User: Which surface of the Escherichia coli DNA base-flipping protein does this 63-residue minibinder cover?

Target: MLVSCAMRLHSGVFPDYAEKLPQEEKMEKEDSFPQRVWQIVAAIPEGYVTTYGDVAKLAGSPRAARQVGGVLKRLPEGSTLPWHRVVNRHGTISLTGPDLQRQRQALLAEGVMVSGSGQIDLQRYRWNY

Starting binder: QQERERRIREVQREAREVSALIRKIHRALRSGKAEDPEKAREMKKKAIRRHVRLLLELMKLQQ

Advisor: Its two helices cover the target helix bearing Trp38, the loop after it, and another loop from Pro76 to Leu81. All the structures and outcomes here are computed, with each effect judged at a predicted interface rather than measured.

User: What happens with the swaps I22D and L58H?

Advisor: Predicted binding is about the same. Binder residue 22 only grazes target Ala42 either way, and His58 rests against target Pro76 as leucine did. The binder shifts, losing its hydrogen bonds from Gln12 and Ala15 while its Lys46 gains a salt bridge to target Asp16. The start remains the parent sequence, the best design so far and the basis for further swaps.

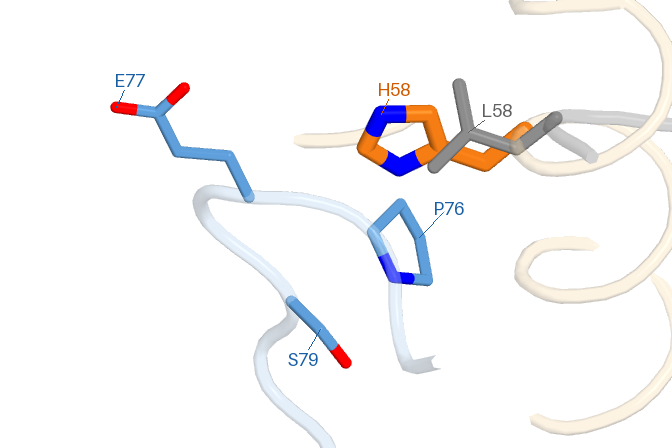
L58H is shown near target Pro76, Glu77 and Ser79, with the old side chain gray, the new one orange and target residues blue. Throughout, dashed lines are the polar contacts of just the one model drawn; some don't hold up in repeat predictions, and the text doesn't count them.

User: What about S19T?

Advisor: It is predicted to boost binding greatly, and this mutant becomes the parent sequence. In the binder's first helix, serine and threonine both hydrogen-bond to target Thr80. Threonine's extra methyl may hold the hydroxyl more steadily, and binder Arg49 gains a salt bridge to target Glu28, but the contacts don't fully explain so large an effect.

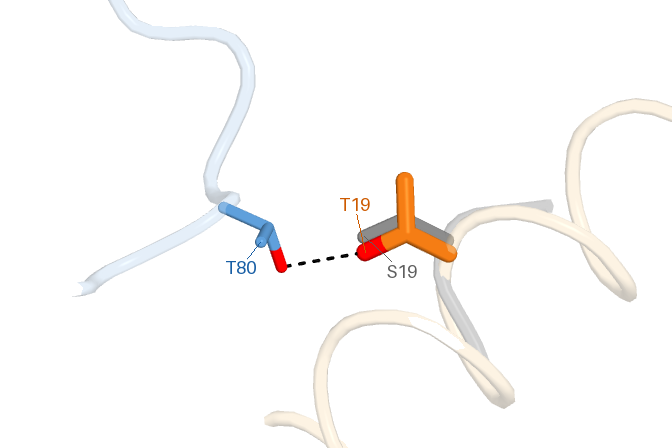
S19T is shown beside target Thr80.

User: How does Q12R fare?

Advisor: It performs about equally in silico, so the parent sequence stays. Binder Gln12 hydrogen-bonds to the backbone of target Glu77, whereas arginine lies against target Gly78. The pose moves too, and new contacts with target His10 may offset the missing bond.

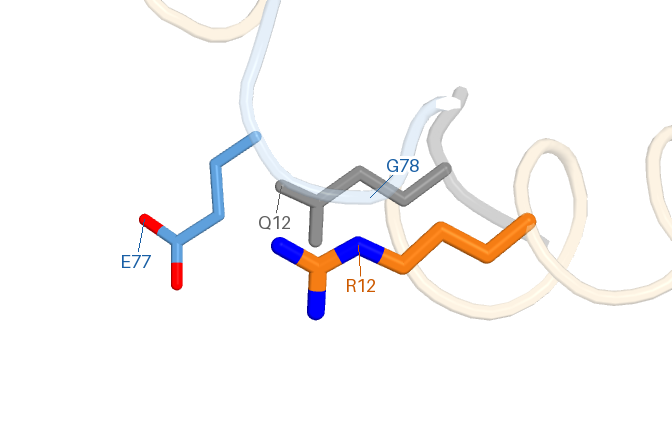
Q12R appears with target Glu77 and Gly78.

User: And R30I together with L55W?

Advisor: That is a large predicted loss, and neither swap is kept. In the parent sequence, Arg30 hydrogen-bonds to the backbone of target Glu46 and touches Tyr48, while binder Leu55 nestles among target Trp38, Pro76 and Leu81. The mutant cannot be placed reliably, so its contacts are unknown. Tryptophan may be too bulky, and isoleucine cannot make arginine's bond, but either swap could be responsible.

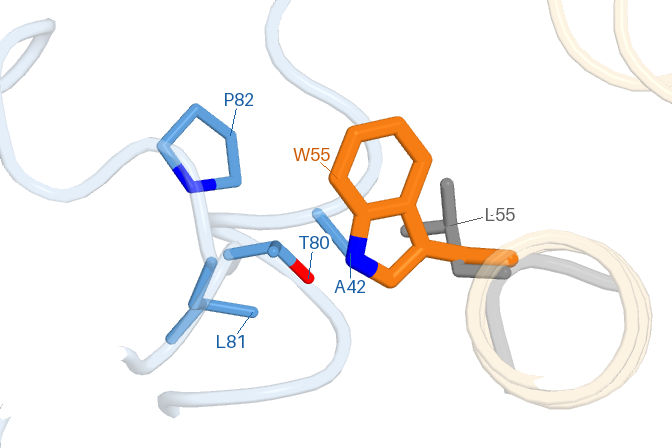
L55W is drawn near target Ala42, Thr80, Leu81 and Pro82, with the old binder overlaid on the new pose.

User: What do A15I and K24Y do?

Advisor: They are expected to hurt badly and are dropped. Binder Ala15 has a backbone hydrogen bond to target Thr80, which isoleucine merely touches. Binder Lys24 hardly reaches target Ala6, whereas tyrosine hydrogen-bonds to the target backbone from Leu9 to Ser11. The binder shifts, perhaps into a poorer overall fit despite those new bonds, though the two effects cannot be separated.

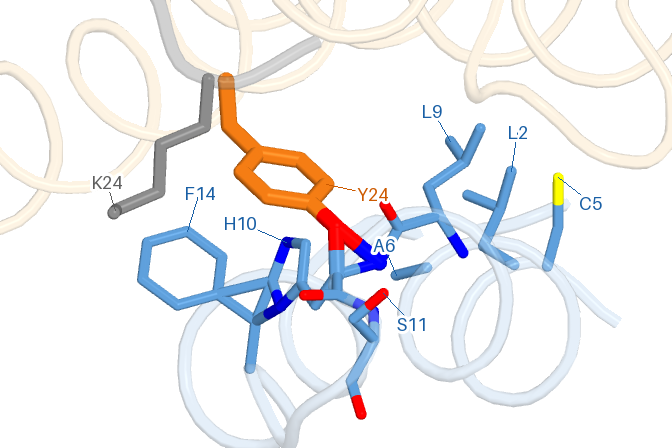
K24Y is shown among target residues including Leu9, His10 and Ser11.

User: What about D36Y, in the binder's loop?

Advisor: No clear change is predicted, and the parent sequence stands. Aspartate has no consistent partner, while tyrosine leans on target His10 and hydrogen-bonds to it. The pose moves and contacts with target Ser11 and Pro22 disappear, possibly cancelling any benefit.

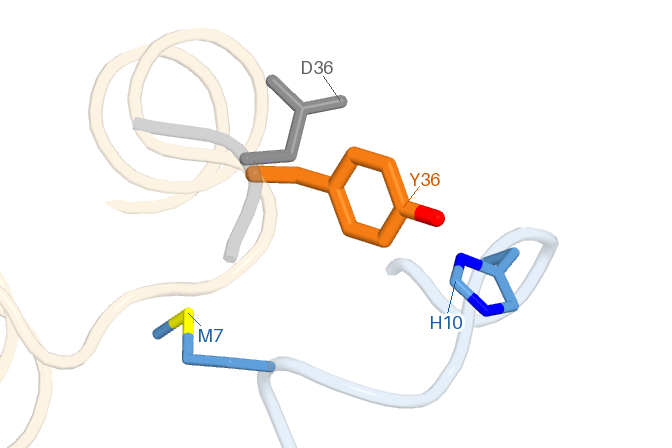
D36Y appears near target Met7 and His10, with the old binder overlaid on the new pose.

User: How does L55E compare?

Advisor: It brings a slight predicted gain and joins the parent sequence. On the binder's second helix, glutamate keeps leucine's contacts with target Trp38 and Leu81, gives up Pro76, and hydrogen-bonds to target Ser79, Thr80 and the Leu81 backbone. Its carbon stem plausibly suits the nonpolar surface while its carboxylate reaches the polar loop. The binder shifts and loses the bond from its Thr19 to target Thr80, which may limit the gain.

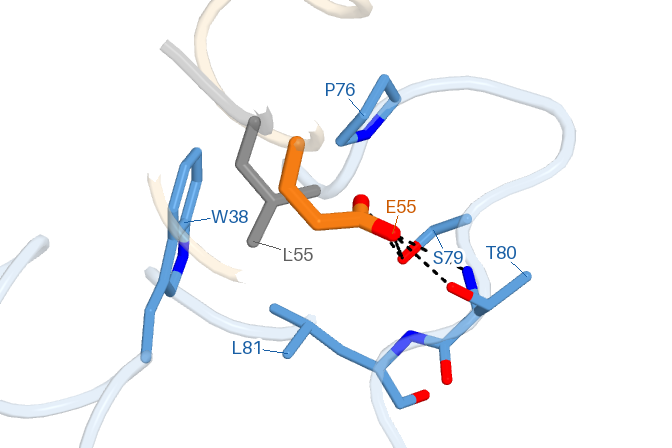
L55E is shown with target Trp38, Pro76, Ser79, Thr80 and Leu81.

User: And R50K?

Advisor: The swap is neutral in silico and is not carried forward. Both positively charged side chains touch target Leu21, and lysine also reaches target Tyr17. The shifted binder gains contacts with target His10, but its Glu55 loses the bond to the backbone of target Leu81.

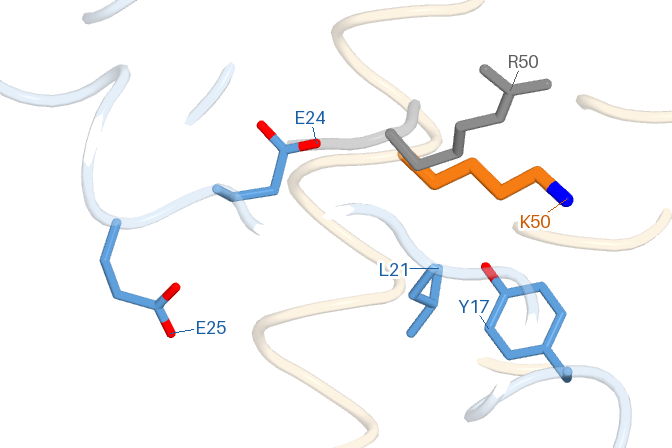
R50K appears with target Tyr17, Leu21, Glu24 and Glu25.

User: What happens when Q12R is combined with E55I?

Advisor: This mutant is predicted to bind better and becomes the parent sequence. Binder Gln12 only brushes target Glu77 and Gly78, while arginine lies against both and hydrogen-bonds to the Glu77 backbone. Binder Ile55 trades glutamate's hydrogen bonds for a seat among target Trp38, Leu75, Pro76, Ser79 and Leu81. Binder Ala15 and Thr19 regain their bonds to target Thr80, and binder His51 bonds to the backbone of target Ser79.

Isoleucine may fill the nonpolar patch while letting other residues satisfy the loop. The earlier neutral result for Q12R hints that Ile55 matters, but that is a different background, so the credit belongs to the pair.

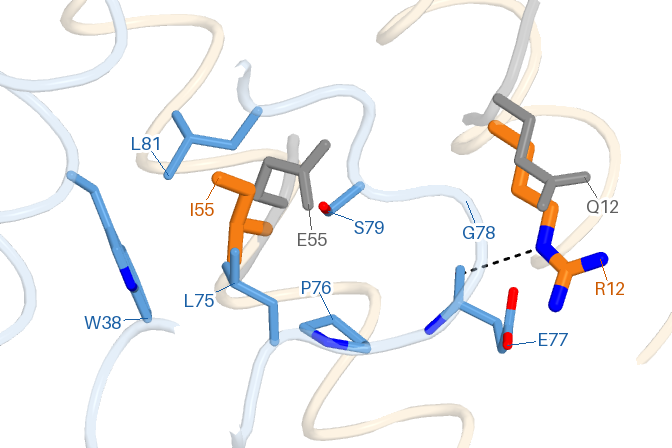
E55I and Q12R are shown with target Trp38, Leu75 through Ser79, and Leu81.

User: What does the charge reversal K24E do?

Advisor: Predicted binding hardly moves, so Lys24 stays. The lysine has no stable contact, while glutamate meets target Ala6 and His10. As the pose adjusts, binder Arg23 loses its salt bridge to target Glu46, perhaps making this an even trade.

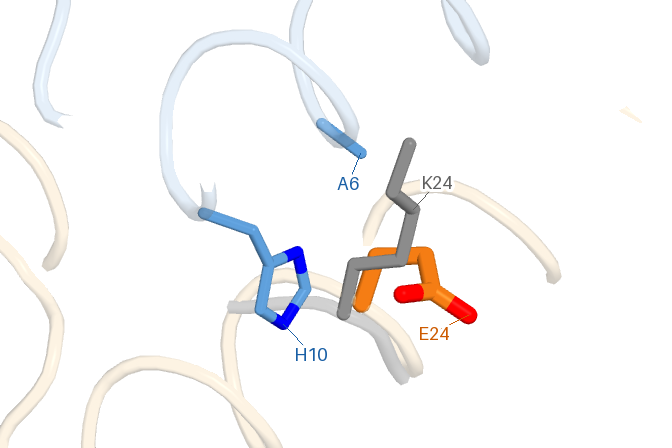
K24E appears beside target Ala6 and His10.

User: How about K46L with L56I?

Advisor: The pair is expected neither to help nor to hurt, leaving the parent sequence unchanged. Binder residue 46 moves from target Leu21 and Glu25 to Tyr17 as the pose shifts. Binder Ile56 keeps leucine's contact with target Trp38 and adds Gln35, suggesting that either branched nonpolar side chain can cover the ring.

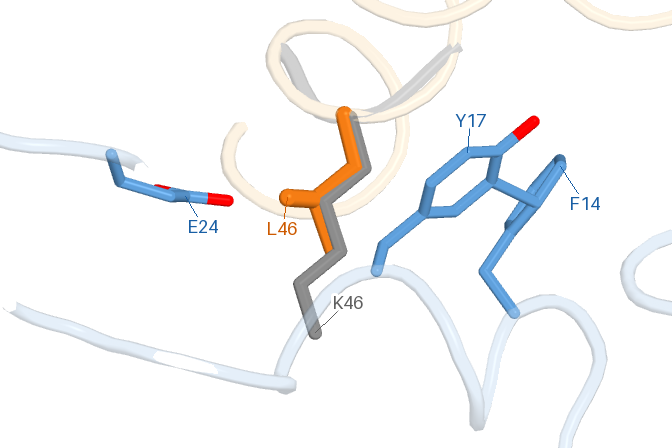
K46L is drawn near target Phe14, Tyr17 and Glu24, with the old binder overlaid on the new pose.

User: And I25M with A40M?

Advisor: Together they are predicted to diminish binding, so both are left behind. Neither original binder residue has a steady partner, and both methionines reach target Phe14. However, binder Arg12 loses its bond to target Glu77, and binder Arg23 its salt bridge to target Glu46. Those polar links may be worth more than the added nonpolar contact.

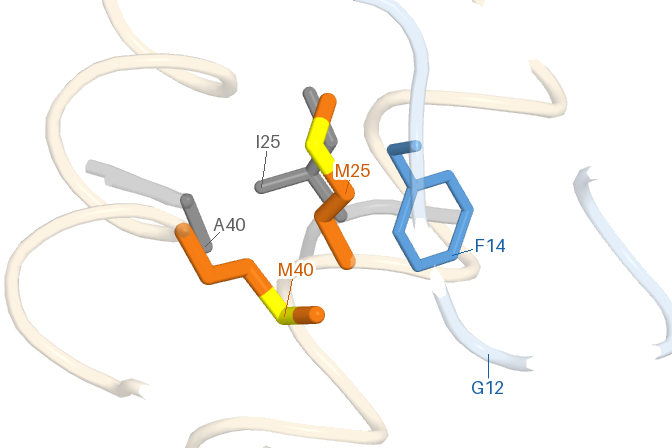
A40M and I25M are shown with target Gly12 and Phe14.

User: What comes of A28V and R30Y?

Advisor: The mutant is about level with the parent sequence in silico and does not replace it. Binder residue 28 makes no lasting contact in either form. Tyr30 exchanges arginine's bond to the backbone of target Glu46 for contact with target Pro45, a reasonable partner for an aromatic ring. The binder also shifts, and its Arg12 loses the bond to target Glu77.

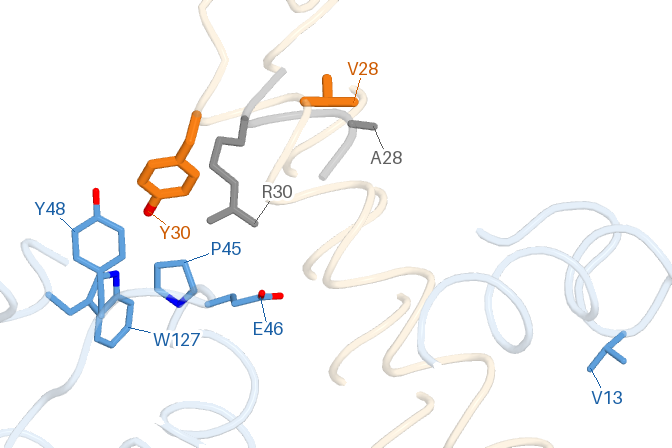
R30Y and A28V appear with target residues including Pro45, Glu46 and Tyr48.

User: What about A15L and H51L?

Advisor: There is no appreciable predicted gain or loss, and neither is adopted. Binder Leu15 retains alanine's hydrogen bond to target Thr80, which uses the binder's backbone. Binder His51 bonds to target Ser79 and Thr80 and touches Leu81, whereas leucine only skims the area. The contacts don't clearly explain why losing those bonds costs so little.

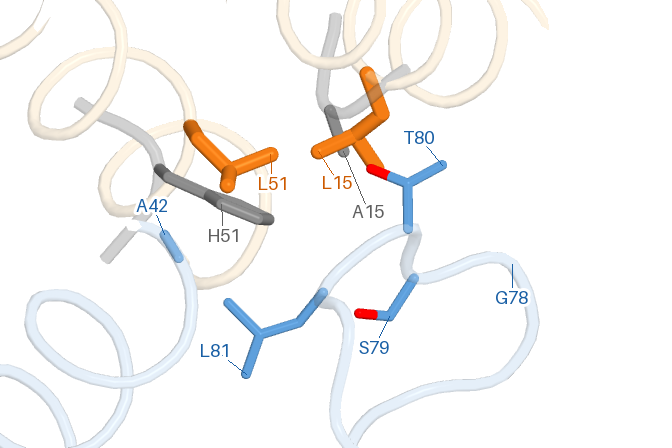
H51L and A15L are shown with target Ala42 and Gly78 through Leu81.

User: How does M59L do?

Advisor: It is predicted to bind about as well, so Met59 stays. Both side chains sit against target Trp38 and Pro76, which suggests that either supplies enough nonpolar surface at this end of the binder's second helix.

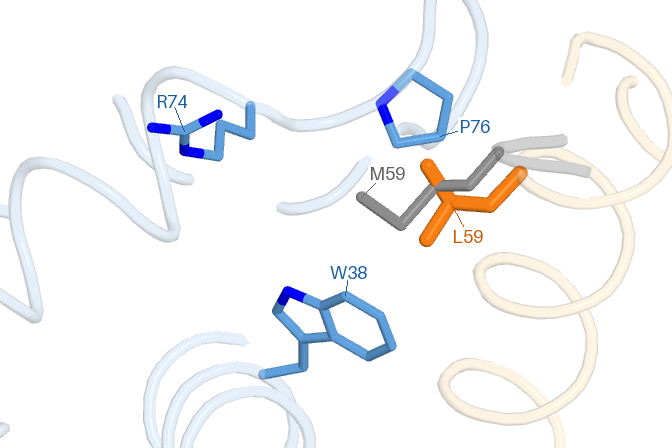
M59L appears with target Trp38, Arg74 and Pro76.

User: Which design is best overall?

Advisor: The mutant carrying Q12R, S19T and L55I, which far outperforms the start in silico.

Its sequence is: QQERERRIREVRREAREVTALIRKIHRALRSGKAEDPEKAREMKKKAIRRHVRLILELMKLQQ

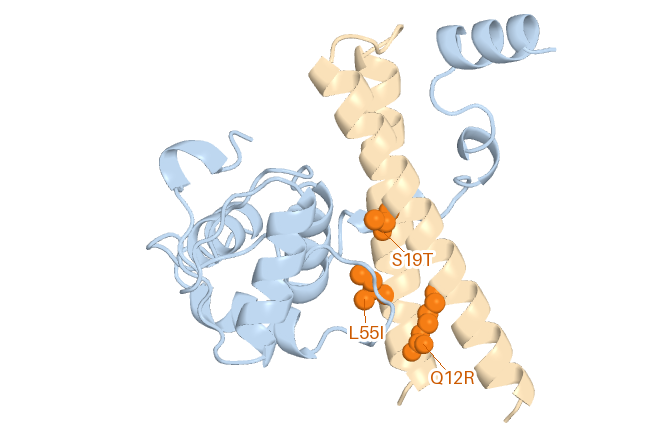
The whole final complex shows the target in pale blue and the binder in pale orange, with side chains that differ from the start as orange spheres.

User: So what does this target want from a binder?

Advisor: The predictions favor medium-sized nonpolar side chains over target Trp38, Pro76 and Leu81, supplied by binder Val52, Ile55, Leu56, Leu58 and Met59. Position 55 also accepts glutamate, which bonds to the adjoining loop, although the best design has isoleucine there alongside Arg12.

Around that patch, they favor hydrogen bonds to the target loop from Glu77 to Thr80. Threonine at binder position 19 is the clearest single preference. Binder Arg12, His51 and the Ala15 backbone also engage this loop, though His51 appears replaceable. Binder Arg23 and Arg30 provide positive, hydrogen-bonding partners for target Glu46.

The predictions argue against Trp55 paired with Ile30, Ile15 paired with Tyr24, and methionines at both 25 and 40. Swaps that reach for the target's N-terminal stretch, around His10 and Phe14, bring no predicted gain. The favored binder keeps Trp38 covered and the Thr80 loop hydrogen-bonded.